The starting design was a 91-residue helical minibinder aimed at lysozyme, and it had no position on that target that could be modelled with confidence. Every structure and binding outcome described here came from computer models of the interface, and none was measured.

Target sequence: MIKESLLAFIIGLEGFSSCAYLDVSQYSNGFGTKAANRWECISKTEAKSRMVKHLQEDSKHVLSLHPHATQNEHDALVSFCYNAGREGCAKTVKLVAQGKKDAAAWVMKNKINKGTKAEAGHRKRRTLEIALLNKKEEKKNFTCIYQEYS

Starting binder: NLYGMSLEERIFFIFALADFVLDAAEDDPDSYEEFLEFFLDTSARAFEGFGDDDDDDDDDDDEDDEEVKKYIKKMYKELKKKFKKIKKKKQ

This is the structural model for those sequences.
């Protein structure tokens, strides 16, 4: 199941574009899903539907290779697969399943479309995804403060 | 709002996002400005929900939106304080 926090994470990474734009190797719109053609424009409601469907497929892919993923591992790998593609992320998912997070992070750092206009954005995204991958059980700095206020 | 998140869920998300950003900045202090920017951008999108192409002009979320803004401002101030501490430790 796709948690609302993962949706917000993806929205923060992808941003929104109603109309299609050239995204490295394909035309994309919405929250970073494939556009039907270079002229397509879609609503945020439709963009959410496409994003959720794609994330559900990515989640199935991640869990097929790493059935015992923690929530943080699952969400980090799903975000990576969403951006890098299921074929492009499979090695990383398997490495995490083997407990080899340092090797997985190294692979992720090299999936940045080096030499293209997308490189800088991909580097920032990988930094955030690796941080999520390595995040231990939730530290309760601000979440503890919320509970005290309520 | 983010796809049907209640007021309580949105506020909890803002606090959880702040925890995530702080943890990321501790692991990579040189990127703290990028993490702070990510917090603001993600929080703003969570606050906006999907209103840009909203077919329904229902205003019954106005009080909830003000509450979410309050917590975003509070968390932003706390993050800046903690990032100043992280920068000092880097010295």
């Amino acid at each position: 199941m796709i948690k609302e926090s993962l949706l917000a994470f993806i929205i923060g990474l992808e941003g929104f574009s109603s109309c299609a734009y050239l995204d490295v190797s394909q035309y994309s719109n919405g929250f970073g899903t494939k556009a039907a053609n270079r002229w397509e424009c879609i609503s945020k409601t439709e963009a959410k539907s496409r994003m959720v469907k794609h994330l559900q497929e990515d989640s199935k892919h991640v869990l097929s290779l790493h059935p015992h993923a923690t929530q943080n591992e699952h969400d980090a790998l799903v975000s990576f697969c969403y951006n890098a593609g299921r074929e492009g992320c499979a090695k990383t998912v398997k490495l995490v399943a083997q407990g080899k997070k340092d090797a997985a992070a190294w692979v992720m750092k090299n999936k940045i479309n080096k030499g293209t206009k997308a490189e800088a954005g991909h580097r920032k995204r990988r930094t955030l995804e690796i941080a999520l991958l390595n995040k231990k059980e939730e530290k309760k700095n601000f979440t503890c403060i919320y509970q005290e206020y309520s | 709002n983010l796809y049907g998140m209640s007021l309580e869920e949105r506020i909890f998300f803002i606090f959880a996002l702040a925890d995530f950003v702080l943890d990321a900045a501790e692991d990579d202090p040189d990127s703290y400005e990028e993490f702070l920017e990510f917090f603001l951008d993600t929080s703003a999108r969570a606050f906006e929900g999907f209103g840009d192409d909203d077919d329904d002009d229902d205003d019954d979320d106005d009080e909830d939106d003000e509450e979410v803004k309050k917590y975003i401002k509070k968390m932003y101030k706390e993050l800046k304080k903690k990032f100043k501490k992280i920068k000092k430790k880097k010295q």

Each trial made a few swaps in the best binder so far, called the parent sequence, and was compared with it.

The first trial changed phenylalanine 12 to asparagine and phenylalanine 20 to isoleucine. After these swaps, the binder showed a large predicted gain in affinity over the parent sequence. It now had a defined pose, with both new residues on its first helix touching the target: Asn12 lay against the target's Phe142, and Ile20 against Leu128 and Leu132. A compact, branched hydrocarbon suits a pair of leucines and may have fitted where a ring did not, though the two swaps could not be judged separately. Both were carried forward.

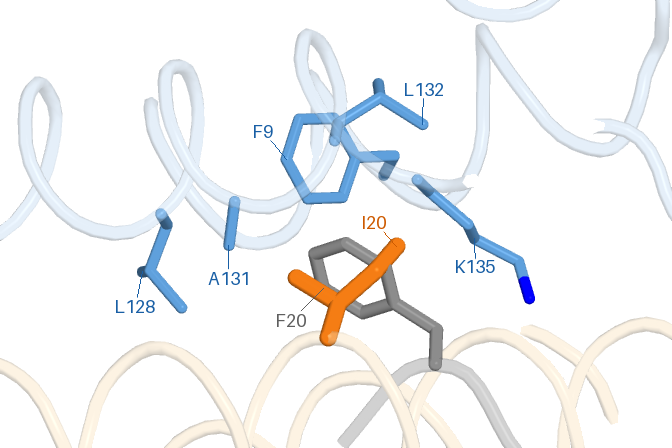
Phenylalanine 20 to isoleucine near target Phe9, Leu128, Leu132 and Lys135, with the old side chain gray, the new one orange and target residues blue. The close-ups each come from a single predicted structure, whose polar contacts are dashed; only those that persist from model to model count as bonds in the text.

The second trial changed methionine 5 to arginine, aspartate 19 to tryptophan and phenylalanine 38 to tryptophan. Once these were made, the binder was predicted to grip far more loosely than the parent sequence, and no reliable pose remained. Met5, in the opening loop, had touched the target's Glu4, while Asp19 had formed a salt bridge with its Lys135. Phe38, on the second helix, had nestled among target Phe9, Gly12, Leu13 and Leu128. Tryptophan cannot replace an acid's charge and may have been too bulky for that hydrophobic patch. The parent sequence was kept.

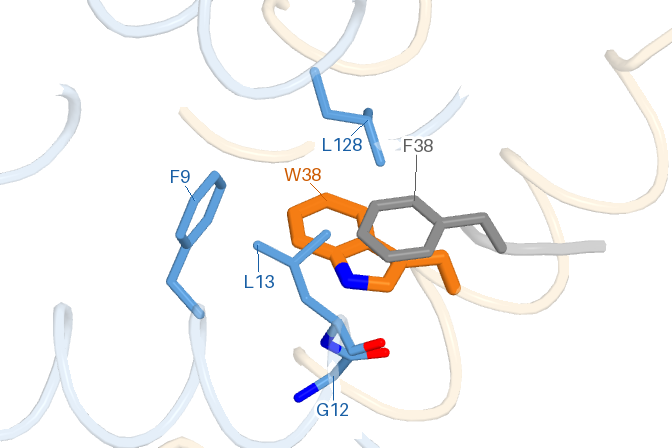
Phenylalanine 38 to tryptophan, with target Phe9, Gly12, Leu13 and Leu128.

The third trial, valine 21 to glutamine, aspartate 27 to tryptophan and glutamate 67 to phenylalanine, amounted to a large downgrade in predicted binding. Gln21 only grazed the target's Leu128, as valine had. Trp27 lay against target Lys109, Thr127 and Ile130 but gave up the aspartate's salt bridge to Lys109. On the third helix, Phe67 reached target Tyr146, Tyr149 and Ser150, while the binder's Ile11, Phe13 and Ala24 each lost a contact. The added aromatic surface apparently did not repay those losses, and the swaps were dropped.

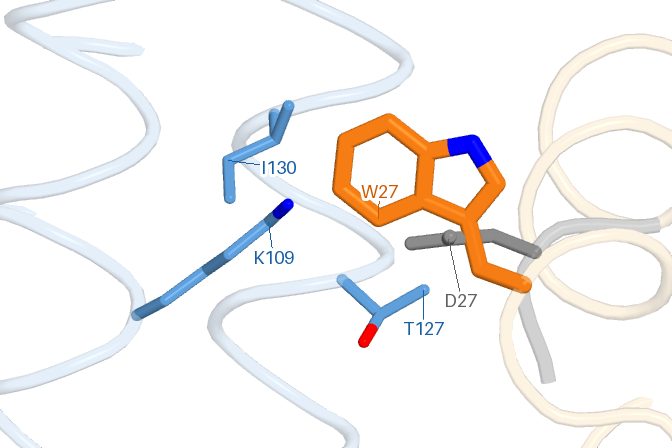
Aspartate 27 to tryptophan, with target Lys109, Thr127 and Ile130.

The fourth trial changed glutamate 8 to asparagine and threonine 42 to isoleucine. With the binder carrying these, its affinity was predicted to fall steeply. The shorter Asn8 lost the glutamate's contact with the target's Tyr146, while Ile42, on the second helix, still rested on target Gly12. The pose shifted, bringing the first helix against the target's Phe142 and Tyr146 but separating binder Asp27 from target Lys109 and binder Phe38 from target Phe9. Glycine lets a neighbouring helix approach closely, so extra bulk opposite it may have been awkward. Neither swap was kept.

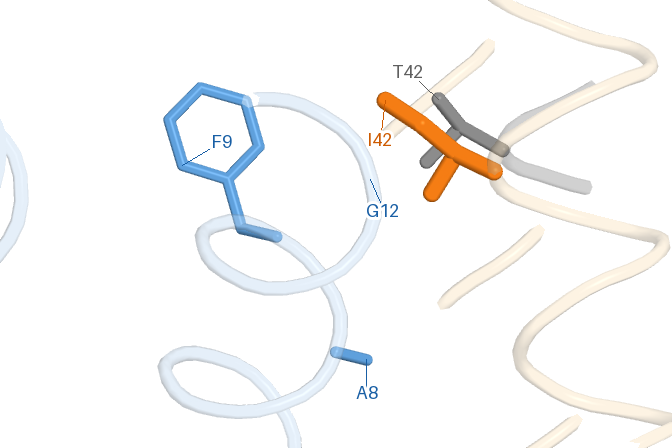
Threonine 42 to isoleucine, with target Ala8, Phe9 and Gly12.

The fifth trial changed alanine 16 to aspartate, phenylalanine 38 to methionine and arginine 45 to leucine. In this variant, the modelled bond with the target was much weaker than in the parent sequence. Asp16, on the first helix, gained salt bridges to target Lys135 and Lys140, and Leu45 remained at the fringe of the interface. Met38, however, kept only the target's Leu128, losing Phe9, Gly12 and Leu13. New charge pairs, which must compete with water, probably could not make up for that lost packing. The parent sequence stood.

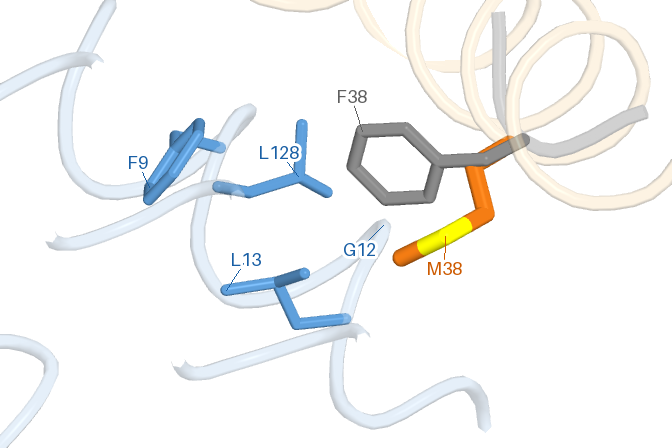
Phenylalanine 38 to methionine, with target Phe9, Gly12, Leu13 and Leu128.

The sixth trial changed phenylalanine 13 to histidine and glutamate 34 to arginine. Afterwards, the binder showed a large loss in predicted affinity. Phe13, on the first helix, had covered target Ser5, Ala8 and Phe9, whereas the smaller, more polar histidine touched only Ser5. On the second helix, Arg34 still lay against the target's Lys124, but a salt bridge had become a pairing of like charges. The pose shifted, and either swap could have contributed. Both were discarded.

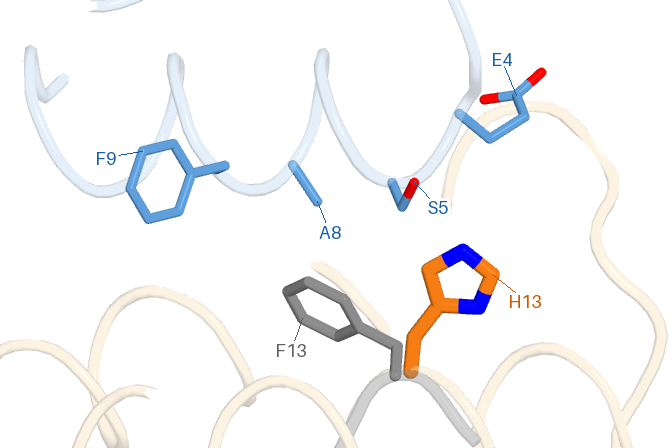
Phenylalanine 13 to histidine, with target Glu4, Ser5, Ala8 and Phe9.

The seventh trial changed asparagine 1 to glutamine, aspartate 19 to glutamate and arginine 45 to asparagine. Once these were made, the binder was expected to grip more tightly than the parent sequence. Glu19 preserved the salt bridge to the target's Lys135 and also packed against that lysine, while the binder's neighbouring Ile20 gained contacts with target Phe9 and Lys135. Gln1 merely brushed target Lys48, and Asn45, like the arginine, skimmed target Ile11 and Gly12. Glutamate's extra reach was a plausible cause, though it was not tested alone. All three swaps entered the parent sequence.

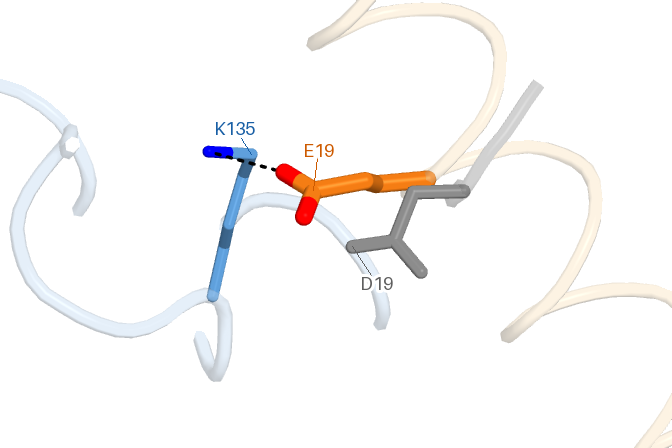
Aspartate 19 to glutamate, with target Lys135.

The eighth trial, alanine 24 to methionine and phenylalanine 38 to methionine, came out as a downgrade to predicted binding. Met24, on the first helix, kept the alanine's contacts with target Thr127 and Leu128 and added Ala131. Met38 left the ring's patch for target Lys124 and Thr127. As the pose moved, binder Leu17 lost the target's Phe9, and binder Glu9 came close to the like-charged target Glu4. A flexible chain seemed a poor substitute for the flat ring, and the swaps were set aside.

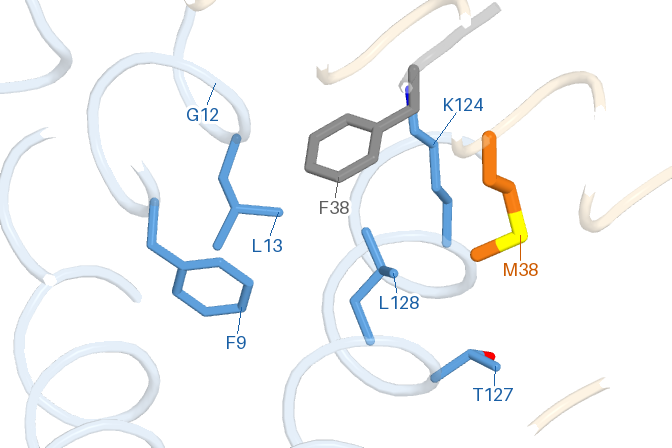
Phenylalanine 38 to methionine, with target Phe9, Gly12, Leu13, Lys124, Thr127 and Leu128.

The ninth trial changed alanine 16 to tyrosine, isoleucine 20 to aspartate and lysine 74 to histidine. With these in the binder, its computed affinity fell sharply. In a shifted pose, Tyr16 reached the target's Leu132. Asp20 kept target Leu128 and formed a hydrogen bond to the backbone of Leu132, but lost Phe9 and Lys135. His74, on the third helix, gave up the lysine's salt bridge to target Glu148. Placing a charge against hydrophobic residues means stripping away its water, which likely added to the cost. None was retained.

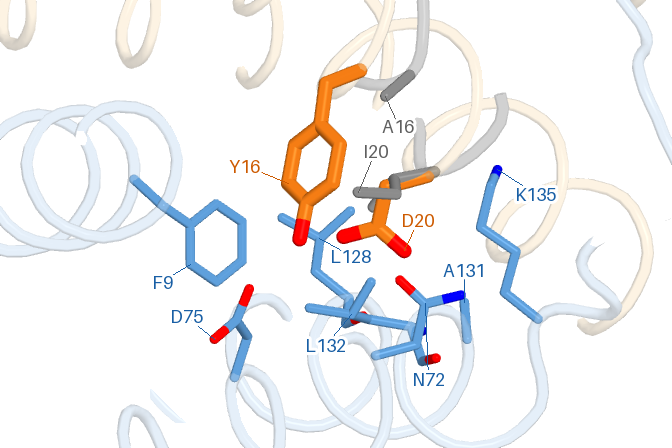
Isoleucine 20 to aspartate and alanine 16 to tyrosine, with target Phe9, Leu128, Ala131, Leu132 and Lys135.

The tenth trial changed leucine 2 to glutamate and leucine 17 to phenylalanine. In this variant, the predicted bond was far weaker than in the parent sequence. Leu2 had held the opening loop to the target's Lys48 through packing and a backbone hydrogen bond. Glu2 did not pair with that lysine and only grazed target Glu4, while binder Tyr3 lost target Ala8 and Ile11. Phe17 still touched the target's Phe9, but binder Ile20 no longer did, perhaps crowded out by the ring. The parent sequence was unchanged.

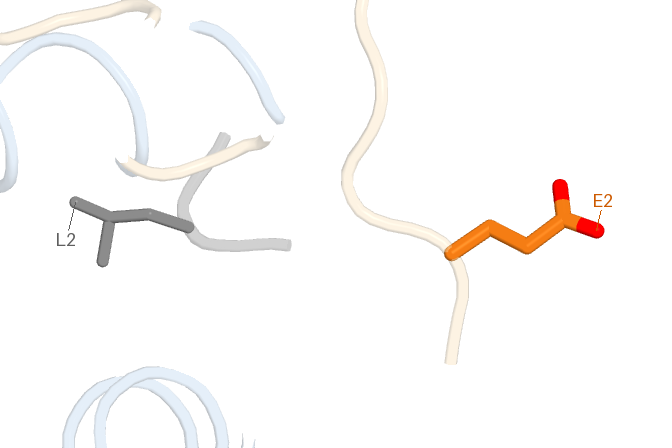
Leucine 2 to glutamate, with the old binder laid onto the new pose and no target residue near enough to draw.

The eleventh trial changed phenylalanine 13 to leucine, phenylalanine 35 to leucine and glutamate 48 to tyrosine. After these swaps, the binder showed a large loss in expected affinity. Leu13 kept target Ser5 and Ala8 but, like histidine earlier, missed Phe9. Leu35, on the second helix, kept target Leu128 but lost Lys124 and Thr127. Binder position 48, in a loop, made no lasting contact with either side chain. Hydrophobicity alone seemed insufficient without the rings' breadth, and the swaps were dropped.

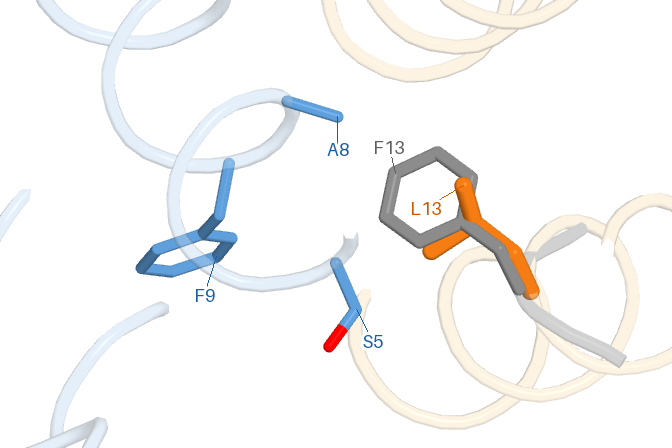
Phenylalanine 13 to leucine, with target Ser5, Ala8 and Phe9.

The twelfth trial changed alanine 16 to asparagine and phenylalanine 38 to methionine. Once these were made, the modelled grip was looser than that of the parent sequence. Asn16 stayed marginal beside the target's Lys135. Met38 touched target Lys124 and Leu128, again abandoning Phe9, Gly12 and Leu13. The pose shifted, and binder Leu17 and Ile20 also lost the target's Phe9. Every variant with Met38 had fared worse, which implicated that swap even though it always had company. Neither change was kept.

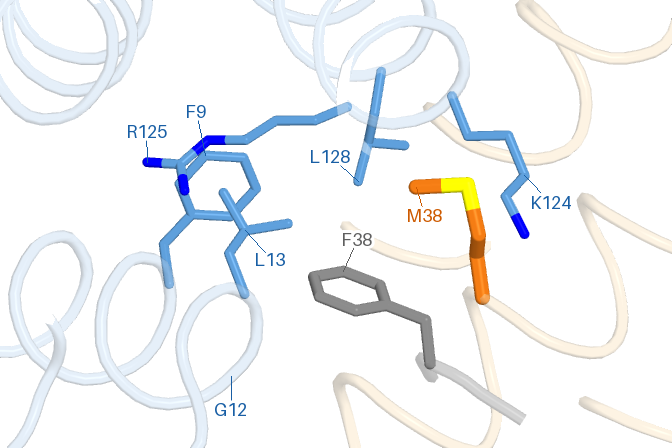
Phenylalanine 38 to methionine, with target Phe9, Gly12, Leu13, Lys124, Arg125 and Leu128.

The thirteenth trial, alanine 24 to tyrosine, phenylalanine 35 to tyrosine and methionine 75 to valine, was a severe downgrade to predicted binding. No dependable pose emerged. Ala24 and Phe35 had both rested on target Thr127 and Leu128, where a much larger side chain and an added hydroxyl may have been hard to accommodate. Met75, on the third helix, had reached the target's Ile145, perhaps too distant for valine. Without a pose these explanations remained guesses, and the parent sequence stood.

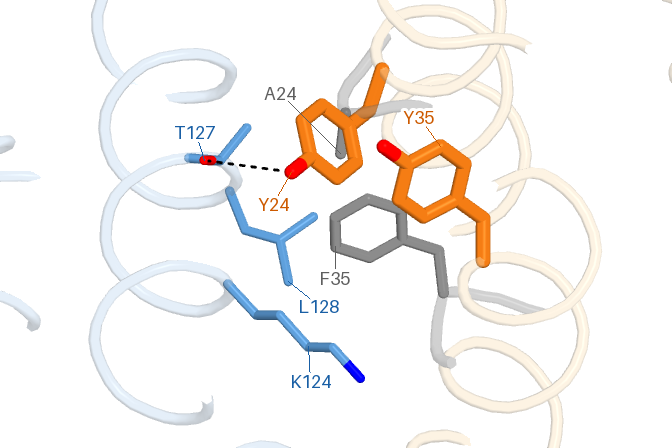
Phenylalanine 35 to tyrosine and alanine 24 to tyrosine, with target Lys124, Thr127 and Leu128.

The fourteenth trial changed glutamine 1 to leucine, asparagine 12 to phenylalanine and phenylalanine 38 to tyrosine. With the binder carrying these, its affinity was predicted to drop steeply. The pose shifted, placing Leu1 on the target's Leu13 and Phe12 on its Ile145 and Tyr146. In the parent sequence, Asn12 had by now no stable contact. Despite these additions, Tyr38 held no steady contact, and binder Tyr3 lost target Leu7, Ala8 and Ile11. The hydroxyl at position 38 may have been unwelcome in the hydrophobic patch. All three swaps were discarded.

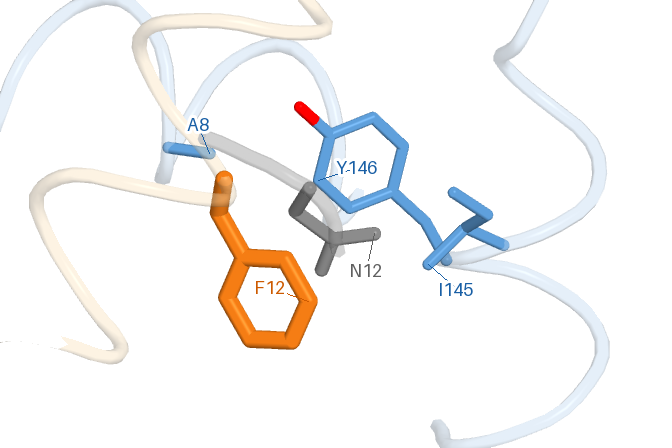
Asparagine 12 to phenylalanine, with the old binder laid onto the new pose and target Ala8, Ile145 and Tyr146 drawn.

The fifteenth trial changed glutamine 1 to glutamate and threonine 42 to isoleucine. In this variant, the computed bond was much weaker than in the parent sequence. Glu1 lost the faint contact with the target's Lys48, while Ile42 added target Leu13 to Gly12. Along the binder's first helix, Ile20 lost target Phe9, Ala24 lost Leu128, and Asp27 lost its salt bridge to Lys109. That bridge had also broken in the earlier Ile42 variant, suggesting that bulk here unsettled distant contacts. Neither swap was kept.

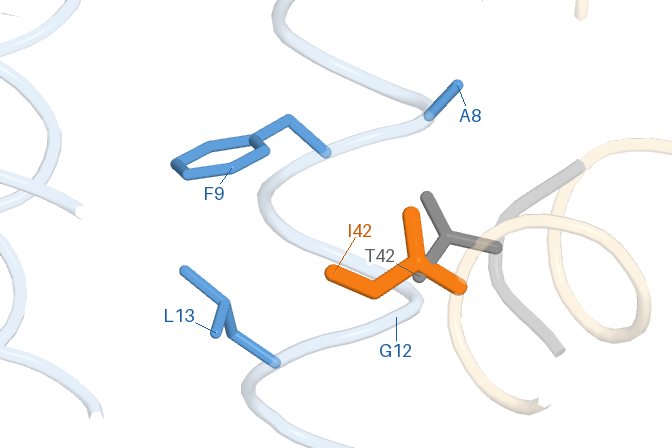
Threonine 42 to isoleucine, with target Ala8, Phe9, Gly12 and Leu13.

The best design overall came from the seventh trial. It carried Gln1, Asn12, Glu19, Ile20 and Asn45, had a confidently modelled interface, and was predicted to bind far better than the start.

Final binder: QLYGMSLEERINFIFALAEIVLDAAEDDPDSYEEFLEFFLDTSANAFEGFGDDDDDDDDDDDEDDEEVKKYIKKMYKELKKKFKKIKKKKQ

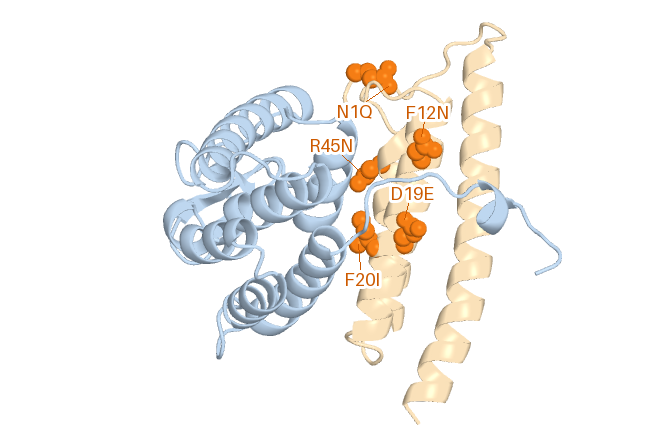
The whole final complex, with the target pale blue, the binder pale orange and side chains that differ from the start shown as orange spheres.

For this target, the predictions favored a close hydrophobic fit around its Phe9, Gly12, Leu13, Leu128 and Leu132. On the binder, that meant phenylalanines at 13, 35 and 38, aliphatic side chains at 17 and 20, and small residues at 24 and 42. Around this core they favored complementary charges, with binder Glu19, Asp27 and Glu34 facing target Lys135, Lys109 and Lys124, and binder Lys74 facing target Glu148. The binder's Leu2 and Tyr3 secured its opening loop, while its Phe15, Tyr71 and Met75 covered the target's Ile145.

Because swaps always came in groups, the lessons for single positions were inferences. The predictions argued against replacing the core rings, even with similar residues, and against putting a charge at 20, enlarging 24 or 42, or giving up the salt bridges. New contacts at the edges generally failed to compensate when these established ones were lost.